# Reading the Interface of a Minibinder for the Pyrophosphatase PpaX

Target, pyrophosphatase PpaX from Eubacteriales: MSKYDLVLYDLDGTLQDSVPLIMESMKATYDIVLGGTDRTDADLMSYIGKPLTDTFWMHDEETRERLVEEYLKYNCARMKENVIPIFPGVYDFLSKIRASGVKQGIVTSKLEESAMITIDLLELGQYFDGLFFRELTERAKPHGDPLIEAAKRMGITDMKRVLYVGDALPDLLSARDAGCDFALVGWTKMPKEELIAANPNYLVDVPARLPCIIEGTEL
Starting binder, 69 residues: MRSRFFFDREFFRELRRDSGGDLVELYRSILRLLKEFRRSGGSRFFRDSPYDRDAERYFRRNMDQFFYI

Computed backbone of the complex, before any changes:
């Protein structure tokens, strides 16, 4: 008997290797709108998974609006060029978990139009019983609302039977607020020390361990 | 009357349909609505709603938070 009835996944940085394109997009945006930036890669990376306006907080409103617009233009165009790869081992664990009868869903902070670009190109849809996007709930991660609502729509009300798989602090905090377990992917591009210090329920150091965790063979 | 922008699926679908599925056009449409909201003081969007008192802050906060990096 599986330990979980439902596994929910973040998309960016968890299933697909989005961070390089996100960083390219932020840098290109600054070059186009302002002629460059003094911001470091580490500073910019610290905003991945957060609203675009938070990323550009130091600029006035008009400049922020121009930066957000250009980011969306650049990033969406590049995603349509199929430049975001799947992480190694992801198709394999999605297949194994689906074959075991456990329900699977995506819960992402992206709007449907943005998320579906890569979901379609990577042919991810076949592995999931539900796809849930930013517009699902009023409050986004790190609130638990998106996970609770996604589980409810998939027929699961006991959040202790839900595992959320993610790569960033907003994911971990969202799972905690929702009352479900959290698995941190070992291939995260985010600073691991902060994430580990926040005490995730599991660390998935290799993709092949995720099916074992769900079966309850990991302690 | 409540704002349909953030949790009214029909309103959000209308904005998305008008944008043709283009995120840049969706963002531009949202910015135009914010500017119209500011010019009108919110009266066109939140007539007879308790949200009128905090409506601009709510509208801006939730609009900006739909576009994640």
């Amino acid at each position: 008997m599986s330990k979980y009835d439902l596994v929910l996944y973040d998309l960016d940085g968890t299933l697909q290797d989005s961070v390089p394109l996100i960083m390219e997009s932020m840098k290109a945006t600054y070059d186009i709108v302002l002629g460059g930036t003094d911001r470091t890669d580490a500073d910019l990376m610290s905003y991945i998974g957060k609203p675009l306006t938070d990323t550009f907080w130091m600029h006035d409103e008009e400049t922020r609006e121009r930066l957000v617009e250009e980011y969306l233009k650049y990033n969406c165009a590049r995603m349509k060029e199929n430049v975001i790869p799947i992480f190694p081992g992801v198709y394999d664990f999605l297949s194994k978990i689906r074959a075991s009868g456990v329900k699977q869903g995506i819960v992402t902070s992206k709007l449907e139009e943005s998320a579906m670009i890569t979901i379609d190109l990577l042919e991810l849809g076949q592995y999931f019983d539900g796809l849930f996007f930013r517009e699902l709930t009023e409050r986004a991660k790190p609130h638990g609302d998106p996970l609770i609502e996604a589980a409810k729509r998939m027929g699961i009300t006991d959040m202790k039977r839900v595992l959320y798989v993610g790569d960033a602090l907003p994911d971990l905090l969202s799972a905690r607020d929702a009352g479900c377990d959290f698995a941190l992917v070992g291939w995260t591009k985010m600073p691991k020390e902060e994430l580990i210090a926040a005490n995730p329920n599991y660390l998935v150091d290799v993709p092949a361990r995720l099916p074992c965790i769900i079966e309850g063979t990991e302690l | 009357m409540r704002s349909r922008f953030f949790f009214d699926r029909e309103f959000f679908r209308e904005l998305r349909r008008d944008s043709g599925g283009d995120l840049v056009e969706l963002y531009r449409s949202i910015l135009r609505l914010l500017k119209e909201f500011r010019r009108s003081g919110g009266s066109r969007f939140f007539r007879d709603s308790p949200y009128d008192r905090d409506a601009e802050r709510y509208f801006r906060r939730n609009m900006d938070q739909f576009f994640y990096i």

The structures and outcomes below were all computed by modelling each complex and judging its interface; nothing was measured, and whether any design truly binds is unknown. Each candidate was compared with the reference, meaning the best design so far.

## The site

The target offered a helical face rich in acid (E61, E65, E69) with greasy patches at V68, L72 and C76. Beside it lay L111, a loop at G49, K50 and P51, and a charged stretch around R134 and E135. The starting binder set helix 2 along the acidic face, while helix 3 and the tail after it reached the loop and R134.

## The end of helix 3 and the tail

The first candidate carried F66Y, near the end of the binder's helix 3. F66 lay against the target's L111, R134 and E135. Per the model, the change probably did not alter affinity, so the reference stayed. Y66 kept all three contacts, presumably because tyrosine preserves the aromatic ring and adds only a hydroxyl.

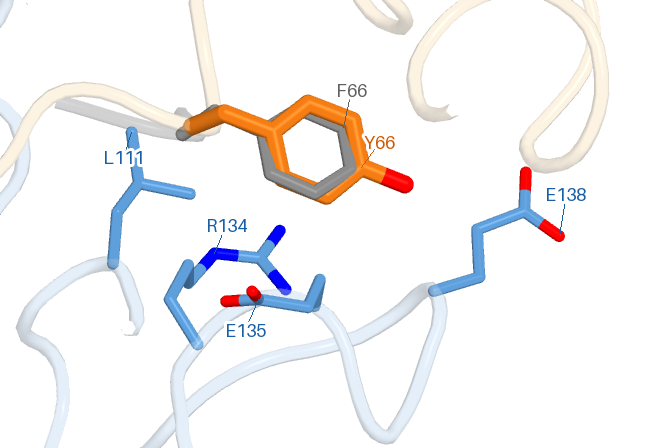
F66Y, with the old side chain in gray, the new one in orange and the target's L111, R134, E135 and E138 in blue. Throughout, dashed lines are the polar contacts of just the one model drawn; a bond that most other predictions lack is treated as absent in the text.

Next came Y68G, in the binder's tail. Y68 covered the target's G49, K50, P51, S109, R134 and A140. On a quick computed look, the change seemed to hurt binding badly, and it was dropped. The model could no longer place G68 reliably; glycine has no side chain to cover that surface, which probably explains the loss.

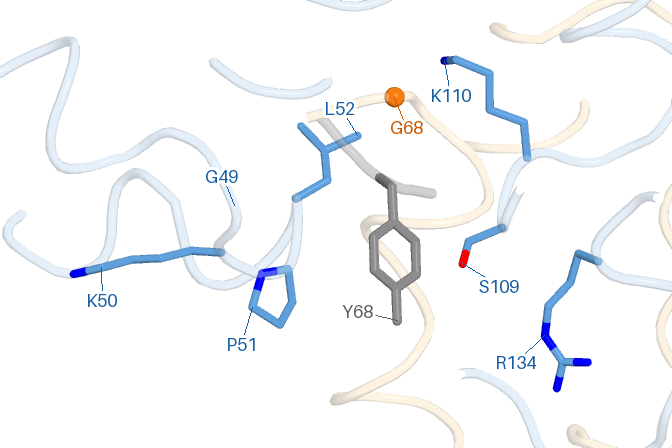
Y68G beside the target's G49, K50, P51, L52, S109, K110 and R134.

Another candidate combined F7R, L26V and F66Y. F7, in a loop, had no steady contact; L26, on helix 2, only grazed the target's L111; F66 made the contacts described above. Assessed together, these changes were predicted to underperform the reference, which stayed. R7 and V26 had no steady contact, Y66 kept only L111, and the binder's R60 lost a salt bridge to the target's E65. F66Y alone had looked neutral, so the deficit probably involves F7R, L26V or the combination.

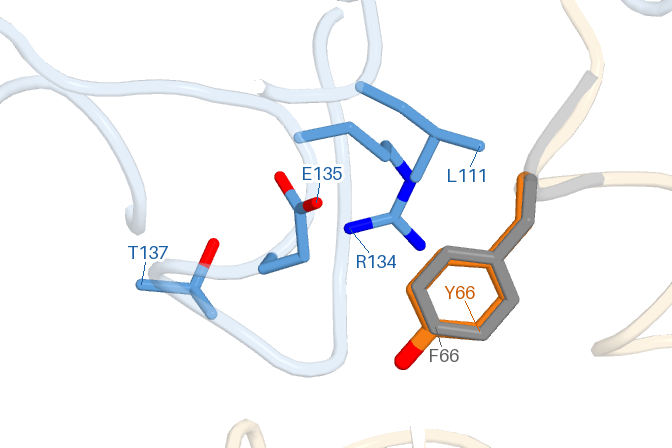
F66Y from the triple change, with the target's L111, R134, E135 and T137.

## The faces of helices 1 and 2

The next candidate joined R16K on helix 1 with L23F and Y27N on helix 2. R16 formed salt bridges with the target's E113 and E135. L23 sat among C76, L111, E113 and S114, and Y27 lay over E65, V68, E69 and L72. For this variant, predicted binding strength shrank sharply, and the reference stayed. None of the three new residues could be placed reliably. Asparagine is smaller and more polar than tyrosine, a plausible handicap on a greasy patch, but the three effects cannot be separated.

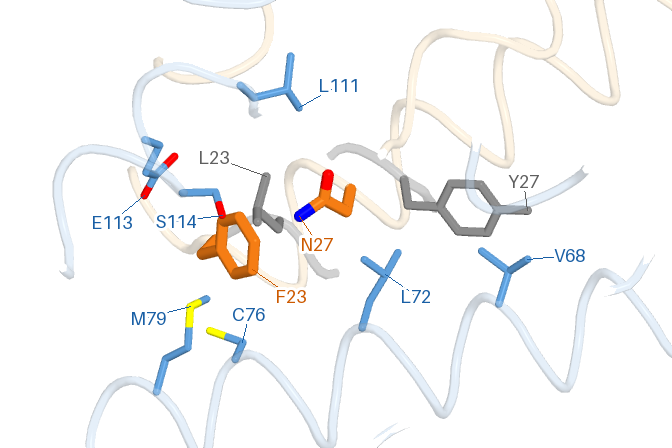
L23F and Y27N near the target's V68, L72, C76, M79, L111, E113 and S114.

L23I was then tried alone, at the position that touched the target's C76, L111, E113 and S114. With it, the overall complex was predicted to be more tightly bound, and L23I entered the reference. I23 kept all but S114, and the binder's K35 gained a salt bridge to the target's E65. Isoleucine is as greasy as leucine but branches closer to the backbone, which may suit this pocket better.

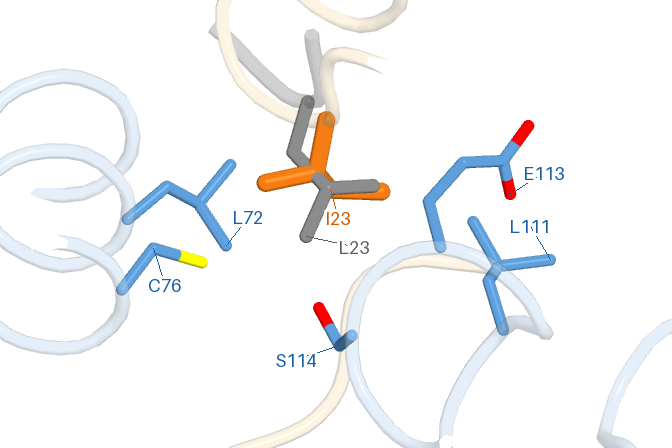
L23I among the target's L72, C76, L111, E113 and S114.

## Loops away from the target, and the tail again

S49E changed a loop residue with no steady target contact. Per the model, it probably left affinity unaltered, and the reference stayed. E49 touched nothing either, though the salt bridge between the binder's K35 and the target's E65 disappeared. That bridge may therefore contribute little.

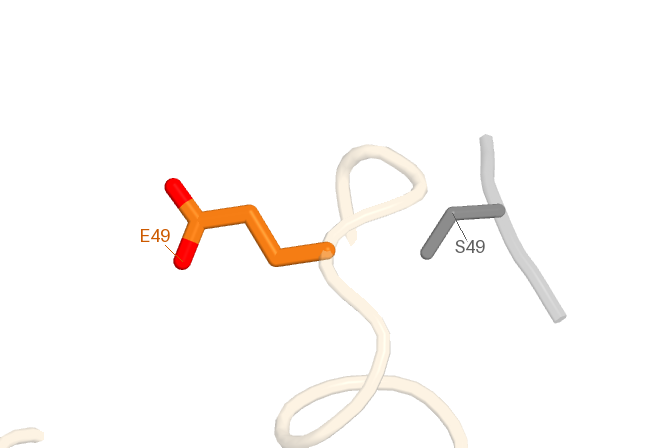
S49E, with the old binder laid onto the new pose and no target residue close enough to draw.

G41P fell in the loop between helices 2 and 3, also without steady contact. A quick modelled pass suggested it was binding-neutral, so it was not carried forward. P41 stayed clear of the target. The binder's F5 newly touched the target's E135, T137 and E138, with no visible benefit.

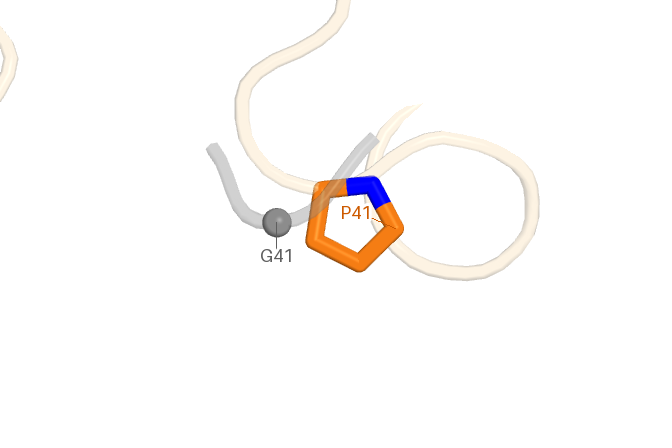
G41P, with no target residue close enough to draw.

The following candidate combined F66Y, Y68R and I69A. In the reference, F66 touched the target's R134, and Y68 covered G49, K50, P51, S109 and R134. I69 filled a pocket of I22, M26, Y47, I48, L52, T55 and Y71 while its backbone paired with K50. Assessed as a set, the changes were predicted to outperform the reference, and all three were kept. Y66 touched L111 and R134. The side chain of R68 hydrogen-bonded to the backbone of G49 and lay on K50 and P51, despite sitting near the like-charged R134. A69 gave up the pocket but kept its backbone pairing. The binder's R9 also gained contacts with E135, L136 and T137, which may have offset what I69 lost. No single change can claim the gain.

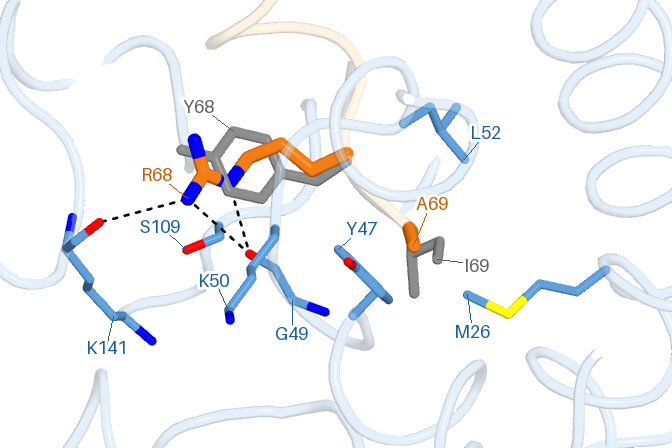
Y68R and I69A near the target's M26, Y47, G49, K50, L52, S109 and K141.

## Helix 2, helix 3 and the helix 1 start

Y27V returned to helix 2, where Y27 lay against the target's V68, E69 and L72. For this variant, predicted binding strength shrank greatly, and the reference stayed. V27 could not be placed reliably. Valine is greasy but small and lacks an aromatic ring, so it probably covers too little of this patch.

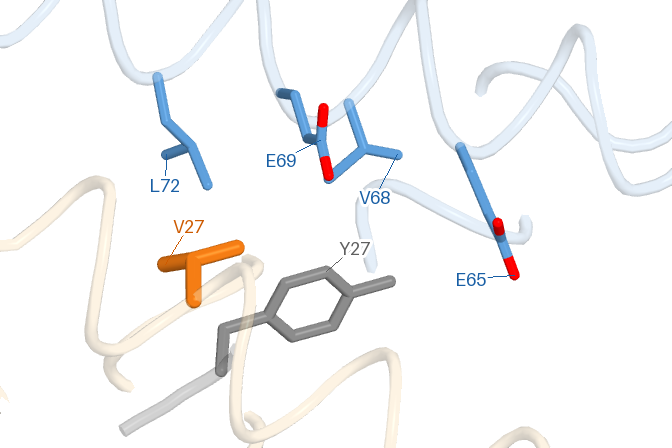
Y27V facing the target's E65, V68, E69 and L72.

A further candidate carried R2K, D54E and Q65D. R2 and D54 had no steady contact; Q65, on helix 3, hydrogen-bonded through its backbone to the target's R134. With these changes, the complex was predicted to be more loosely bound, and they were discarded. D65 gained a salt bridge to R134, as opposite charges would allow, but the binder's R9 lost its contacts with the target's L136 and T137. That loss may have outweighed the new bridge, though the changes were not separated.

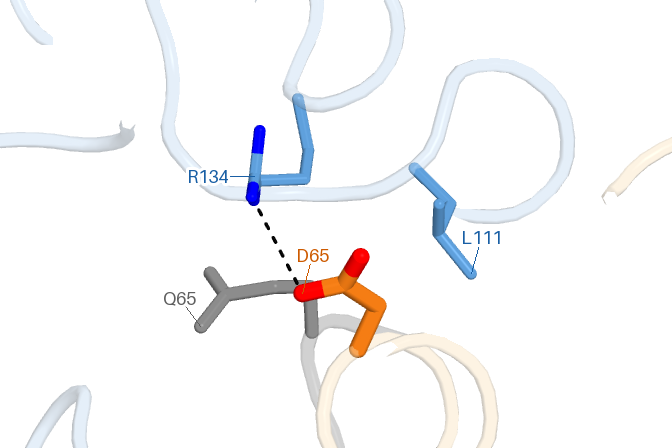
Q65D beside the target's L111 and R134, with the old binder laid onto the new pose.

D8G sat just before helix 1, where D8 only brushed the target's E138. Per the model, it probably lowered affinity, and the reference stayed. G8 merely grazed E135. Its neighbour R9 lost its contacts with L136 and T137, a likely part of the cost.

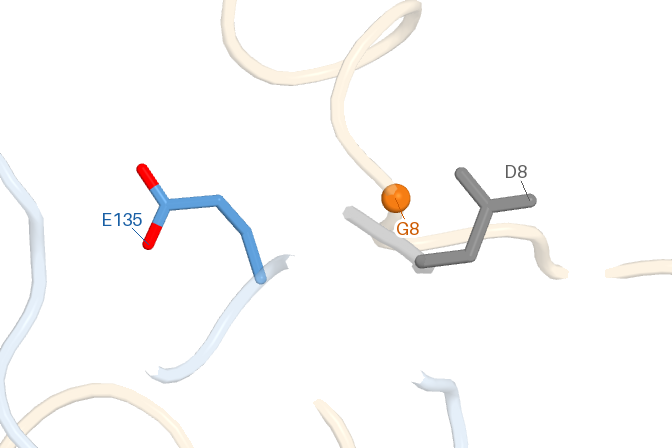
D8G near the target's E135, with the old binder laid onto the new pose.

F67I came next, in the tail. F67 paired backbone to backbone with the target's L52 and laid its ring on L72. A quick computed check suggested the change hurt binding severely, and it was rejected. I67 kept the pairing but swapped L72 for L52. Losing the aromatic ring probably matters here, since the backbone link alone did not rescue the design.

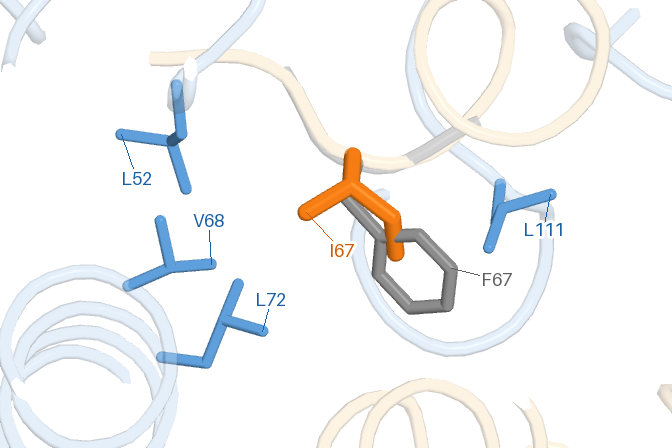
F67I near the target's L52, V68, L72 and L111.

Another set combined L31F, D64S and A69D. L31, on helix 2, touched the target's E65; D64, on helix 3, hydrogen-bonded to T53; A69 paired through its backbone with K50. Assessed together, they were predicted to fall far short of the reference, which stayed. None of the new residues had a reliable position, so the contacts cannot show which change was responsible.

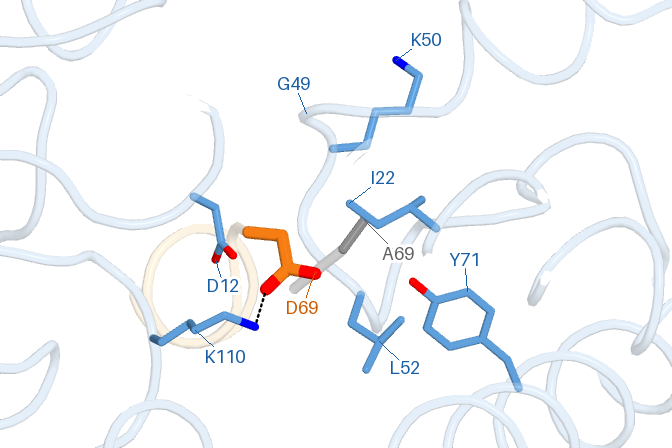
A69D near the target's D12, I22, G49, K50, L52, Y71 and K110.

## Positions behind the interface, and its edges

F11L changed a helix 1 residue with no steady target contact. For this variant, predicted binding strength grew, and the change joined the reference. L11 still touched nothing on the target, while the binder's R9 exchanged E135 and L136 for E138. These contacts do not explain the gain.

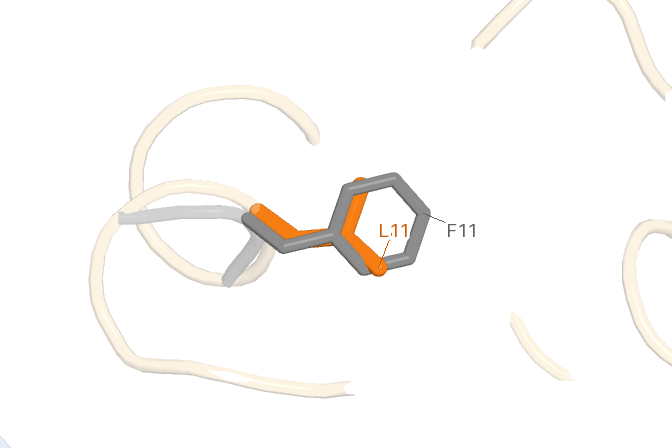
F11L, with no target residue close enough to draw.

Q65A tested helix 3 alone, at the residue whose backbone bonded to the target's R134. With it, the complex was predicted to be far more loosely bound, and the reference stayed. A65 kept that backbone bond, so its presence was not enough. Alanine is smaller and nonpolar, but the contacts leave the size of the drop largely unexplained.

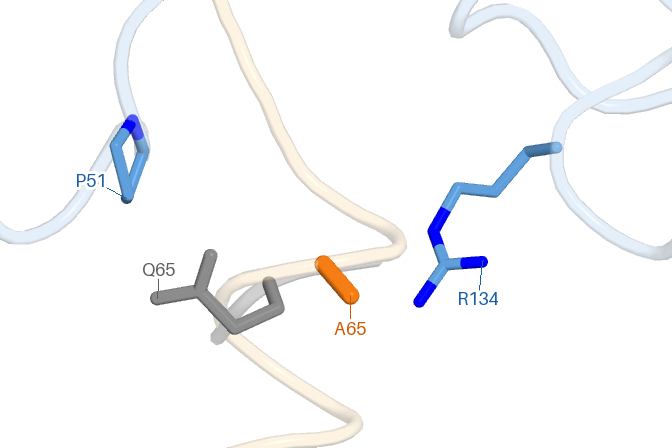
Q65A near the target's P51 and R134.

D18R lay on helix 1, away from the target. Per the model, it probably lowered affinity, and it was not kept. R18 made no steady contact, but the binder's R9 lost its hold on the target's T137 and E138. The charge reversal may have acted indirectly.

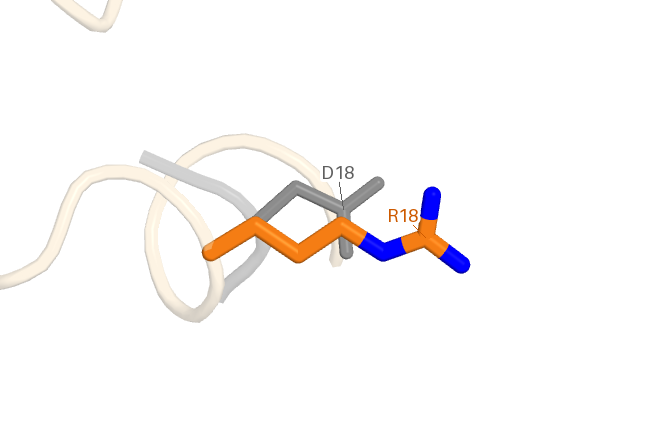
D18R, with no target residue close enough to draw.

The last candidate combined F12H, F67Y and A69G. F12, on helix 1, touched the target's L111 and E135; F67 paired with L52 and covered L72; A69 paired through its backbone with G49 and K50. A quick modelled look suggested a severe loss of binding, and the reference stayed. None of the new residues could be placed reliably. Histidine is more polar than phenylalanine and may suit L111 poorly, but the changes were not separated.

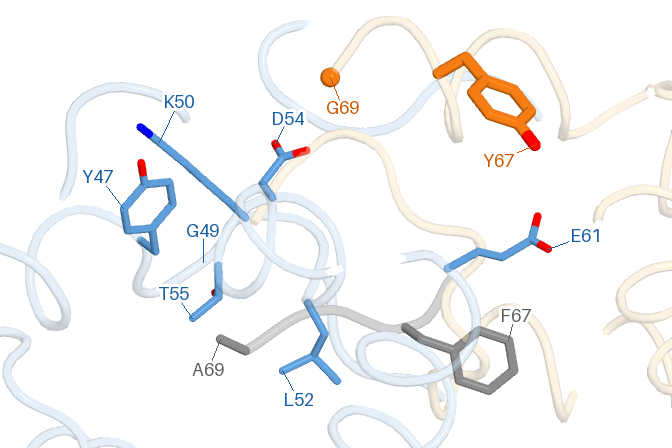
F67Y and A69G laid onto the earlier design's pose, with the target's Y47, G49, K50, L52, D54, T55 and E61.

## The final design

The best design carried F11L, L23I, F66Y, Y68R and I69A. It was predicted to be far better than the start, with a confidently modelled interface.

Final binder: MRSRFFFDRELFRELRRDSGGDIVELYRSILRLLKEFRRSGGSRFFRDSPYDRDAERYFRRNMDQYFRA

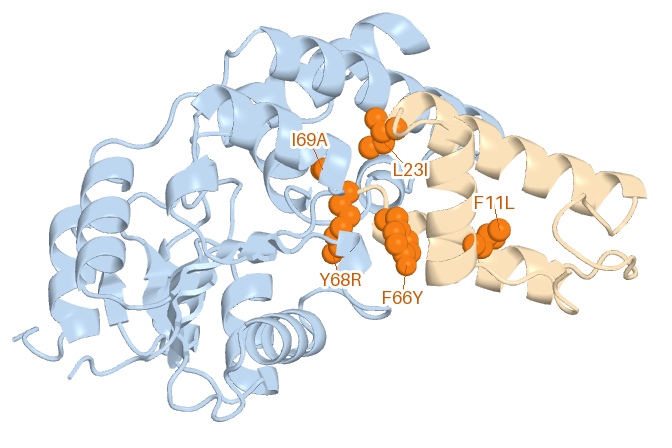
The whole final complex, with the target in pale blue, the binder in pale orange and the changed side chains as orange spheres.

## What this target wants from a binder

The predictions favor a large aromatic at binder position 27, against the target's V68, E69 and L72; valine alone was costly. Phenylalanine is favored at 67, over L72, where isoleucine alone failed; tyrosine there was tried only in a losing set. Position 23 wants a greasy, branched side chain, with isoleucine ahead of leucine.

Position 68 needs a side chain that covers the G49 to P51 loop: tyrosine and arginine both served, while glycine did not. Position 66 accepts phenylalanine or tyrosine. At 69, alanine sufficed within a winning set, apparently through backbone pairing; aspartate and glycine appeared only in losing sets. Glutamine is best kept at 65, though the reason is unclear.

The acidic helix suits basic partners: R28, R38 and R60 faced E69, E61 and E65, while R16 met E112 and E135. That lesson rests on charge and the modelled contacts, since only R16 was varied, and never alone.

Avoid shrinking the central aromatics, and do not treat residues without contacts as free. F11L helped, D18R hurt, and S49E and G41P changed little. Nor should one added salt bridge be trusted as a sign of progress: the link between the binder's K35 and the target's E65 appeared in better and worse candidates alike.